The target was a DUF211 domain-containing protein from Archaea, and the binder was a nanobody (VHH) of 121 residues. Every structure and every binding outcome described here was predicted by computation rather than measured.

Target sequence: MGETTTTVRIRRLVLDVLKPHQPRMDVLAYAVAELAGVNSVNLTRTETDSSTEGIVVTIVGDNLIYKDIENVLRDYGSSIHSVDEVVAGEQIIDSVALPDEEER

Starting nanobody sequence: QVQLQESGGGLVQPGGSLRLSCAASGFPLSWLHMYWVRQAPEKGLEWVSVINVYEDRRYYADSVKGRFTVSRDNAKNTLYLQMNSLKPEDAAQYYCAKFRYAGGGLELDVRGQGTQVTVSS

Folding the sequences together gives this model.
């Protein structure tokens, strides 16, 4: 039997992030989207106070490297509060089709 | 689709000054950290300066501190390097560059064709 080489990689991350008000969300989204291995990025604001914003950062890609994402966020003044979702594999799992979402 | 083009190099005497320009297209320069790097014939690529997006912080290699100033004009989407008190060891091909994090480290992503700086009497 021939050897089949498969690559298991992180394909999706959902992060709870604390962001200063500057730079703007579009600037931060662009910086994260420029990372190698990232296909798309969504930033959604969840809360705001006088000095910071809570945001949910959803990243989808072919090869997500957590340290690279952490570095970019830190360089733009942000920090990761928690990792709320991780998808690993050879394919991206369809988030609408995830079994547990229908039973909430 | 990201493109960078350097200009402003030339021949100058020791102690002279030059101002390099880097025109960017395909993205706003104000959205990313932007670098100046240089390469002399017998050396590898050496970083010179960076202007950071967060609070517009500016950093310089020790060899150029106090002599070089990085700046940008967002309306023209152009990065500048003002080089004063030039020395023979500053002679090099100068590039503006965009870096990105990849594989846990920082790597060169995009640079222009460069502009030559020559310092001789």

Residues are numbered sequentially along each chain, without an antibody numbering scheme. The site was largely helical: one stretch of the target presented D26, V27, Y30 and E34, and another presented D68, N71, V72, D75 and Y76, with loop residues alongside. It thus mixed acidic side chains with aromatic and aliphatic ones. The nanobody met it with all three binding loops, CDR1, CDR2 and CDR3, and each step introduced one or more mutations into the best design so far.

In the first step, the sequence containing W31A was predicted to bind the target more loosely than the start. W31, in CDR1, had rested against target D26, V27 and Y30 and made a backbone hydrogen bond to target Y76. With alanine, the binder could not be placed reliably, probably because a methyl group covered little of the surface left by the indole.

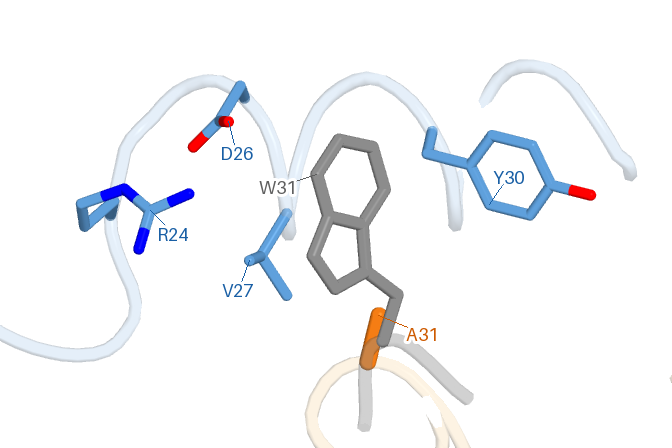
W31A is shown with the old side chain in gray, the new one in orange, and target R24, D26, V27 and Y30 in blue. Each close-up shows one of several predicted models, with close polar atoms joined by dashes; the discussion ignores those that don't recur across predictions.

With W31Y, the modelled interaction with the target benefited. Tyrosine kept the contacts of tryptophan and added a hydrogen bond to target D26, while binder P28 came to rest on target Y30. A ring bearing a hydroxyl appeared to suit this partly nonpolar, partly acidic patch. W31Y was carried forward.

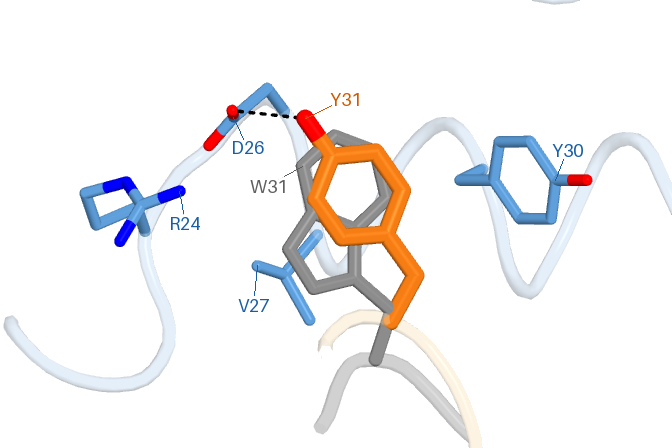
W31Y is shown beside target R24, D26, V27 and Y30.

Relative to the best design so far, L32W/G103A greatly weakened the predicted association. L32 in CDR1 had lain against target Y30, A31 and E34, and G103 in CDR3 had made a backbone hydrogen bond to target D68. The variant had no dependable binding geometry. Both mutations added bulk, and either could have been responsible.

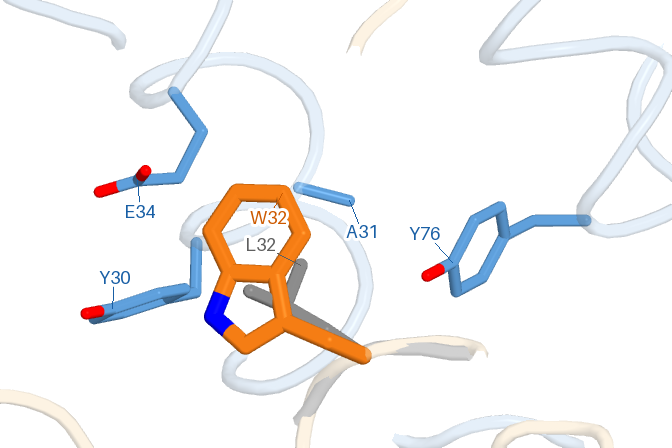
L32W is shown near target Y30, A31, E34 and Y76, with the variant laid onto the earlier design's pose.

With R100E, binding was expected to decrease sharply. R100 in CDR3 had only grazed target E34 and A36, so its contacts alone did not explain why the complex became uncertain. One plausible cause was the reversal of charge, which would have brought a carboxylate close to that of target E34.

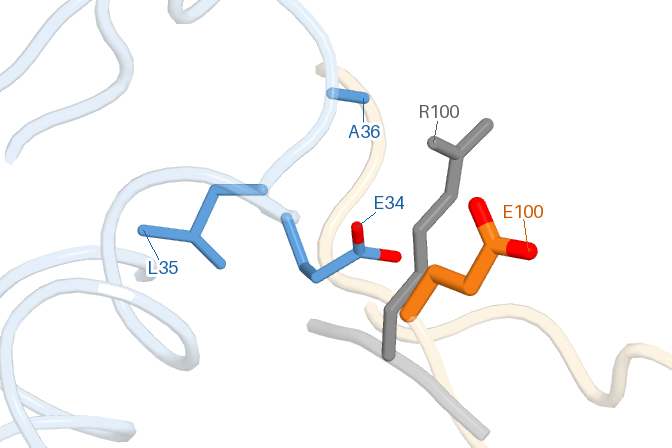
R100E is shown near target E34, L35 and A36, with the variant laid onto the earlier design's pose.

The Y31E mutant was predicted to bind far less avidly than the best design so far. Y31 had covered target D26, V27 and Y30 and hydrogen-bonded to D26, whereas glutamate gave no reliable complex. Like alanine, it lacked a ring, and it may also have been repelled by the aspartate.

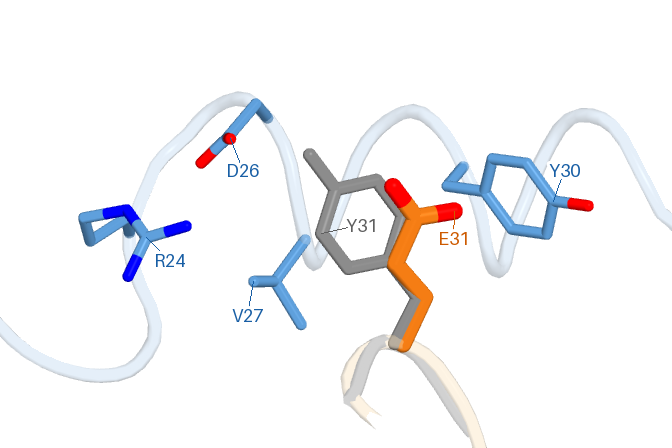
Y31E is overlaid on the earlier design's pose, beside target R24, D26, V27 and Y30.

Judged against the best design so far, the G104Y variant's computed hold on the target was looser. G104 in CDR3 had formed a backbone hydrogen bond to target D68, and the variant's placement was uncertain. Glycine may have allowed a close approach or a loop conformation that tyrosine hindered.

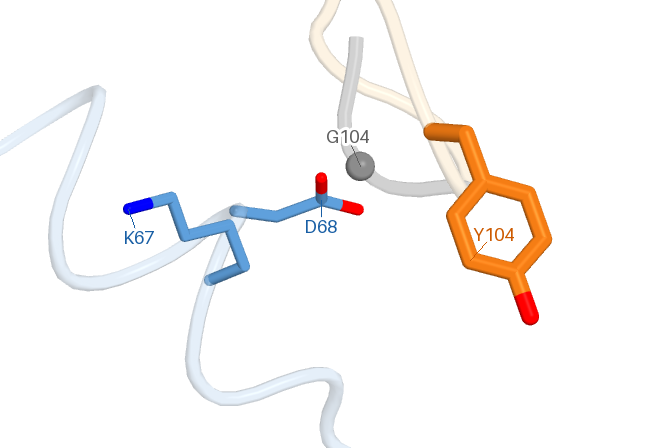
G104Y is shown beside target K67 and D68.

The sequence containing G103V was predicted to bind much more loosely. This neighbouring glycine had also engaged target D68 through a backbone hydrogen bond, and no trustworthy arrangement emerged with valine. A side chain branched next to the backbone restricts its angles, which probably suited this part of CDR3 poorly.

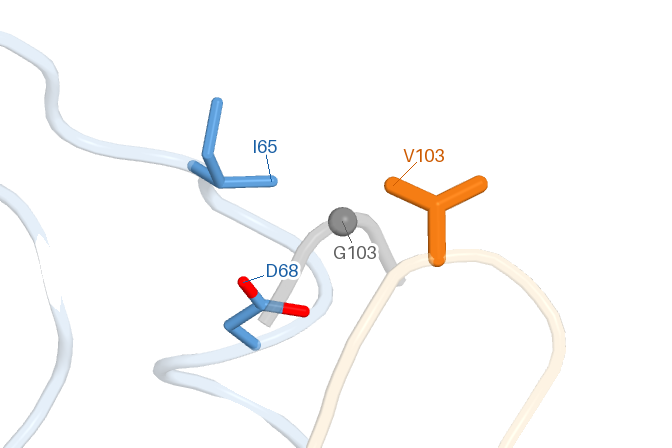
G103V is shown beside target I65 and D68.

The modelled interaction between the target and the L32I variant was essentially unaffected. Isoleucine retained the contact with target Y30 but lost those with A31 and E34, suggesting that the latter contributed little. Leucine was kept.

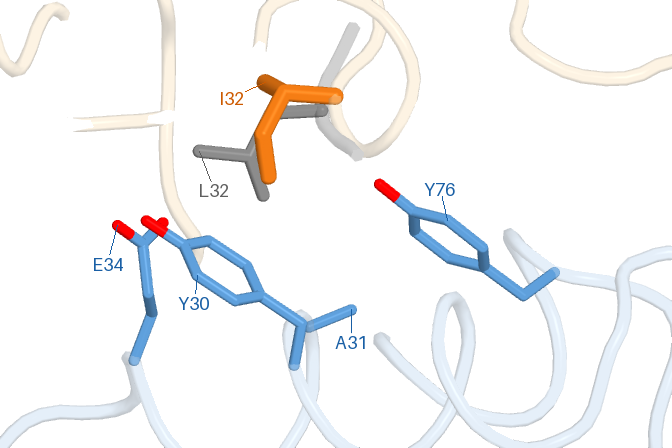
L32I is shown among target Y30, A31, E34 and Y76.

Relative to the best design so far, P28I/Y101A greatly weakened the computed association. P28 in CDR1 had touched target Y30, while Y101 in CDR3 had stretched across target D68, N71, V72 and D75. The variant could not be positioned with confidence. Loss of the broad tyrosine contact was a plausible cause, but this step did not separate the two mutations.

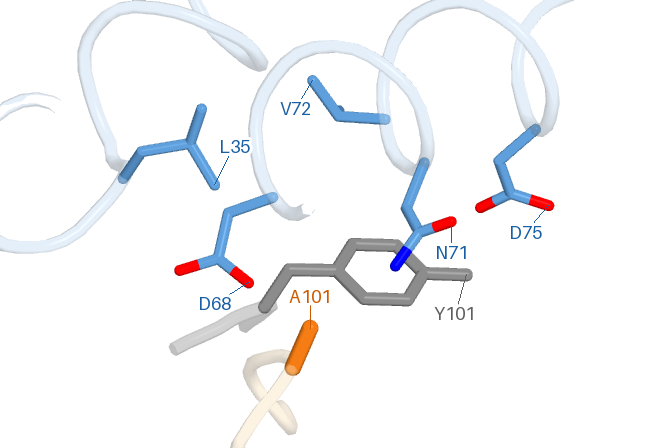
Y101A is overlaid on the earlier design's pose, beside target L35, D68, N71, V72 and D75.

With Y101K, binding was expected to fall far below that of the best design so far. Lysine might have seemed a match for target D68 and D75, yet it yielded no well-defined complex. A flexible, charged chain apparently could not replace a flat ring lying along the helix.

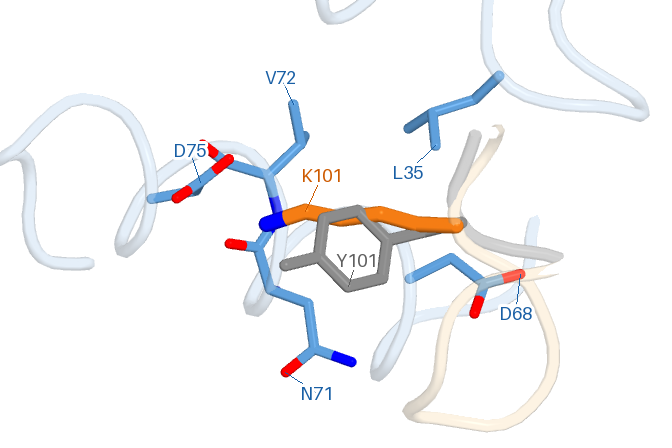
Y101K is overlaid on the earlier design's pose, beside target L35, D68, N71, V72 and D75.

The Y54R/G103A mutant was predicted to bind far less avidly. Y54 in CDR2 had leaned on target P23, and G103 had bonded to target D68; the variant's contacts could not be established. Neither mutation was isolated, although every variant that replaced G103 had fared much worse, consistent with a need for glycine there.

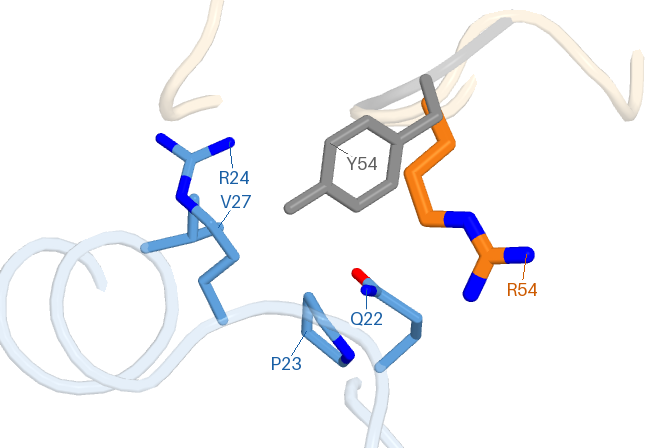
Y54R is overlaid on the earlier design's pose, beside target Q22, P23, R24 and V27.

Judged against the best design so far, the R100Y/Y101I variant's predicted hold was much looser. These CDR3 residues had respectively brushed target E34 and A36 and lain along the target helix from D68 to D75. The variant found no settled position, so a tyrosine at 100 did not appear to stand in for one at 101, although each mutation's share remained unknown.

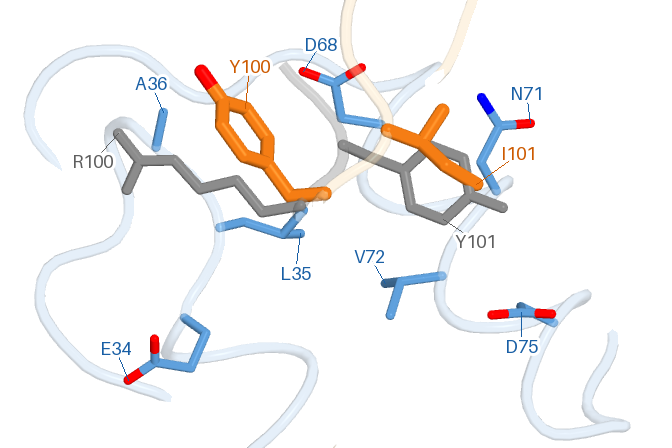
R100Y/Y101I is overlaid on the earlier design's pose, near target E34, A36, D68, N71, V72 and D75.

The sequence containing Y54F was predicted to bind the target more tightly. Where tyrosine had contacted only target P23, phenylalanine reached Q22, P23, D75, Y76 and G77. Binder H33 also gained a hydrogen bond to the backbone of target D75 and a backbone hydrogen bond to target Y76. Removing the hydroxyl may have let the ring settle further in without burying a polar group. Y54F joined W31Y in the best design so far.

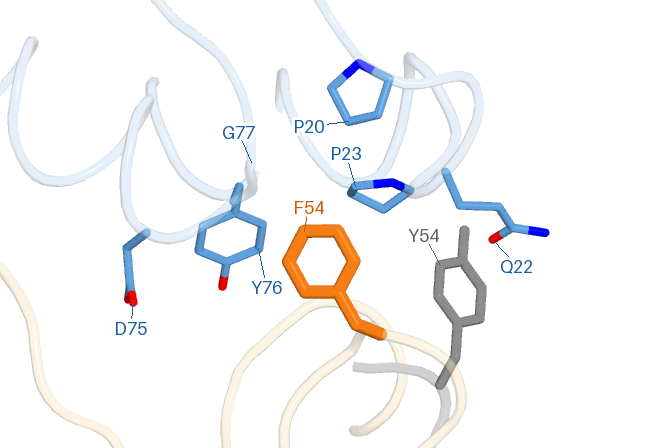
Y54F is shown among target P20, Q22, P23, D75, Y76 and G77, with the old binder laid onto the new pose.

With L32Y/H33N, the modelled interaction suffered. In CDR1, position 32 exchanged its contacts with target Y30 and A31 for packing and a hydrogen bond at E34. N33 hydrogen-bonded to target D75 but lacked the histidine's contacts with Y76, and binder Y31 gained a hydrogen bond to target R24. The new polar contacts may not have repaid the lost packing, but neither mutation could be singled out.

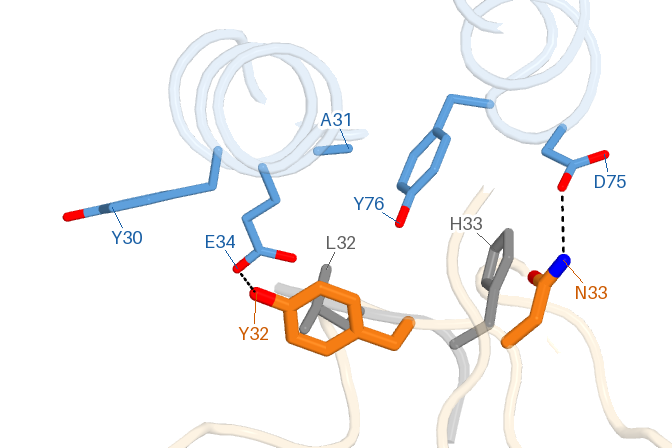
L32Y/H33N is shown beside target Y30, A31, E34, D75 and Y76.

Introduced into the design that now carried F54, Y101K greatly weakened the predicted association. The ring had still spanned target D68, N71, V72 and D75, and lysine again left the complex undefined. The gain in CDR2 evidently had not made this tyrosine dispensable.

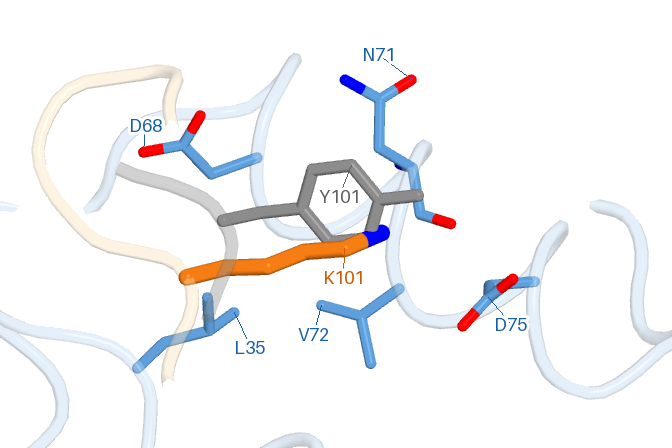
Y101K is shown beside target L35, D68, N71, V72 and D75.

With Y101I alone, binding was expected to decrease steeply. Isoleucine offered a nonpolar side chain to the same stretch of helix, but gave no reliable placement. Together with the lysine results, this suggested that the site favored the tyrosine's shape, and perhaps its hydroxyl, over either charge or hydrophobicity alone.

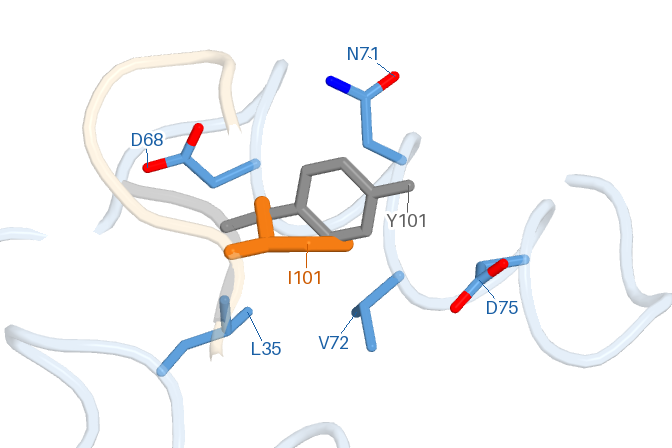
Y101I is shown beside target L35, D68, N71, V72 and D75.

The V53M mutant was predicted to bind far less avidly than the best design so far. V53 in CDR2 had nestled against target P23 and Y76, and with methionine the binding geometry became uncertain. Because both residues are nonpolar, the likelier problem was a longer chain in a space suited to a compact one.

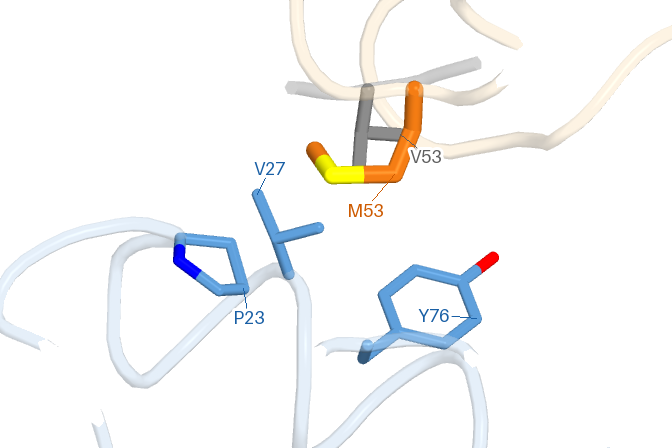
V53M is shown beside target P23, V27 and Y76.

The F27S variant's computed hold was looser than that of the best design so far. F27 in CDR1 had made only glancing contact with target Y30, to which serine formed a hydrogen bond. However, binder L32 lost target A31, binder H33 lost its backbone hydrogen bond to target Y76, and binder F54 lost target G77. The phenylalanine may therefore have helped to position the loops.

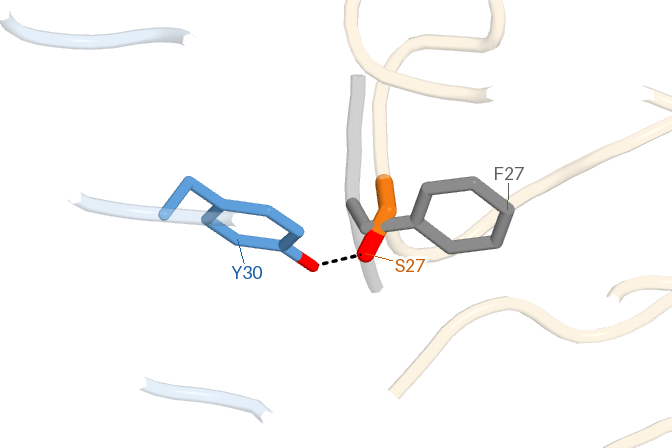
F27S is shown beside target Y30.

The sequence containing H33N/N52Y was predicted to bind much more tightly. N52 in CDR2 had made no consistent contact, whereas Y52 rested on target D75. N33 stayed against target Y76 without the histidine's hydrogen bonds. Binder F54 gained target P20 and lost P23, while binder L32 parted from target Y30 and A31. The new ring may have extended the interface, with the smaller residue at 33 making room, but neither mutation was tested alone. Both were carried forward.

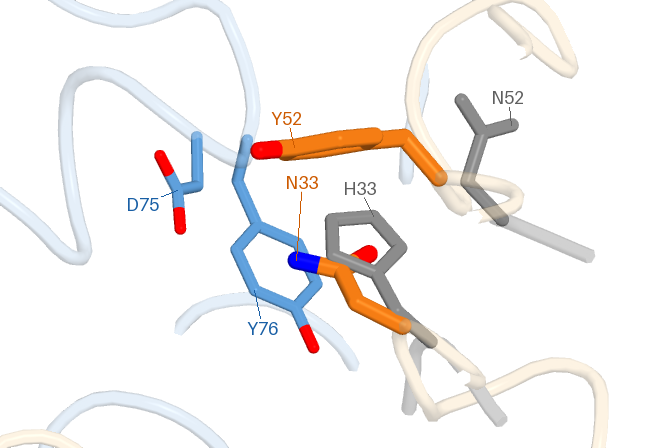
H33N/N52Y is shown beside target D75 and Y76.

The best design overall was therefore W31Y/H33N/N52Y/Y54F, which had a confidently modelled interface and was predicted to bind far better than the start.

Final nanobody sequence: QVQLQESGGGLVQPGGSLRLSCAASGFPLSYLNMYWVRQAPEKGLEWVSVIYVFEDRRYYADSVKGRFTVSRDNAKNTLYLQMNSLKPEDAAQYYCAKFRYAGGGLELDVRGQGTQVTVSS

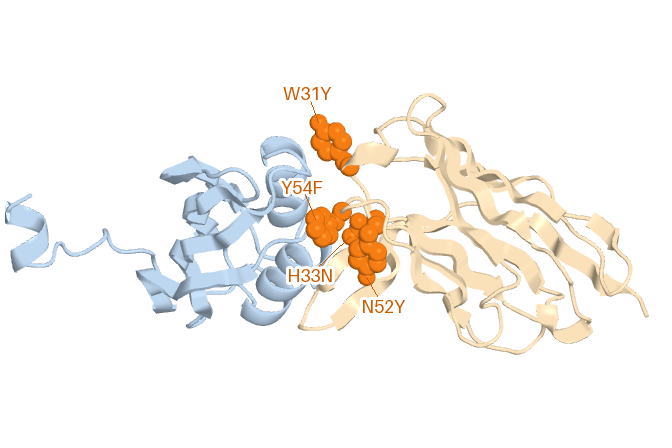
The whole final complex is shown with the target in pale blue, the binder in pale orange, and the side chains that differ from the start as orange spheres.

Taken together, the predictions favored a binder that laid aromatic rings on this target's helices and the adjoining loops. At binder position 31 they favored tyrosine, which covered target D26, V27 and Y30 and hydrogen-bonded to D26. At 101 they favored another, lying along target D68, N71, V72 and D75 and, in the final design, hydrogen-bonding to D75. Around target Y76, they favored a compact valine at 53, phenylalanine over tyrosine at 54, and the combination of N33 with Y52. Glycines at 103 and 104 supplied backbone hydrogen bonds to target D68, and binder F27 was worth retaining beside target Y30. Near target E34, the favored design kept R100 and a salt bridge from K98, although neither K98 nor the nearby, potentially repulsive binder D109 was varied.

The predictions disfavored acidic residues at binder positions 31 and 100, loss of the ring at 27, 31 or 101, bulky replacements for the two CDR3 glycines, and the longer methionine at 53. Nor did they reward added hydrogen bonds for their own sake: such bonds accompanied gains when the surrounding packing was preserved, and did not rescue variants that gave it up.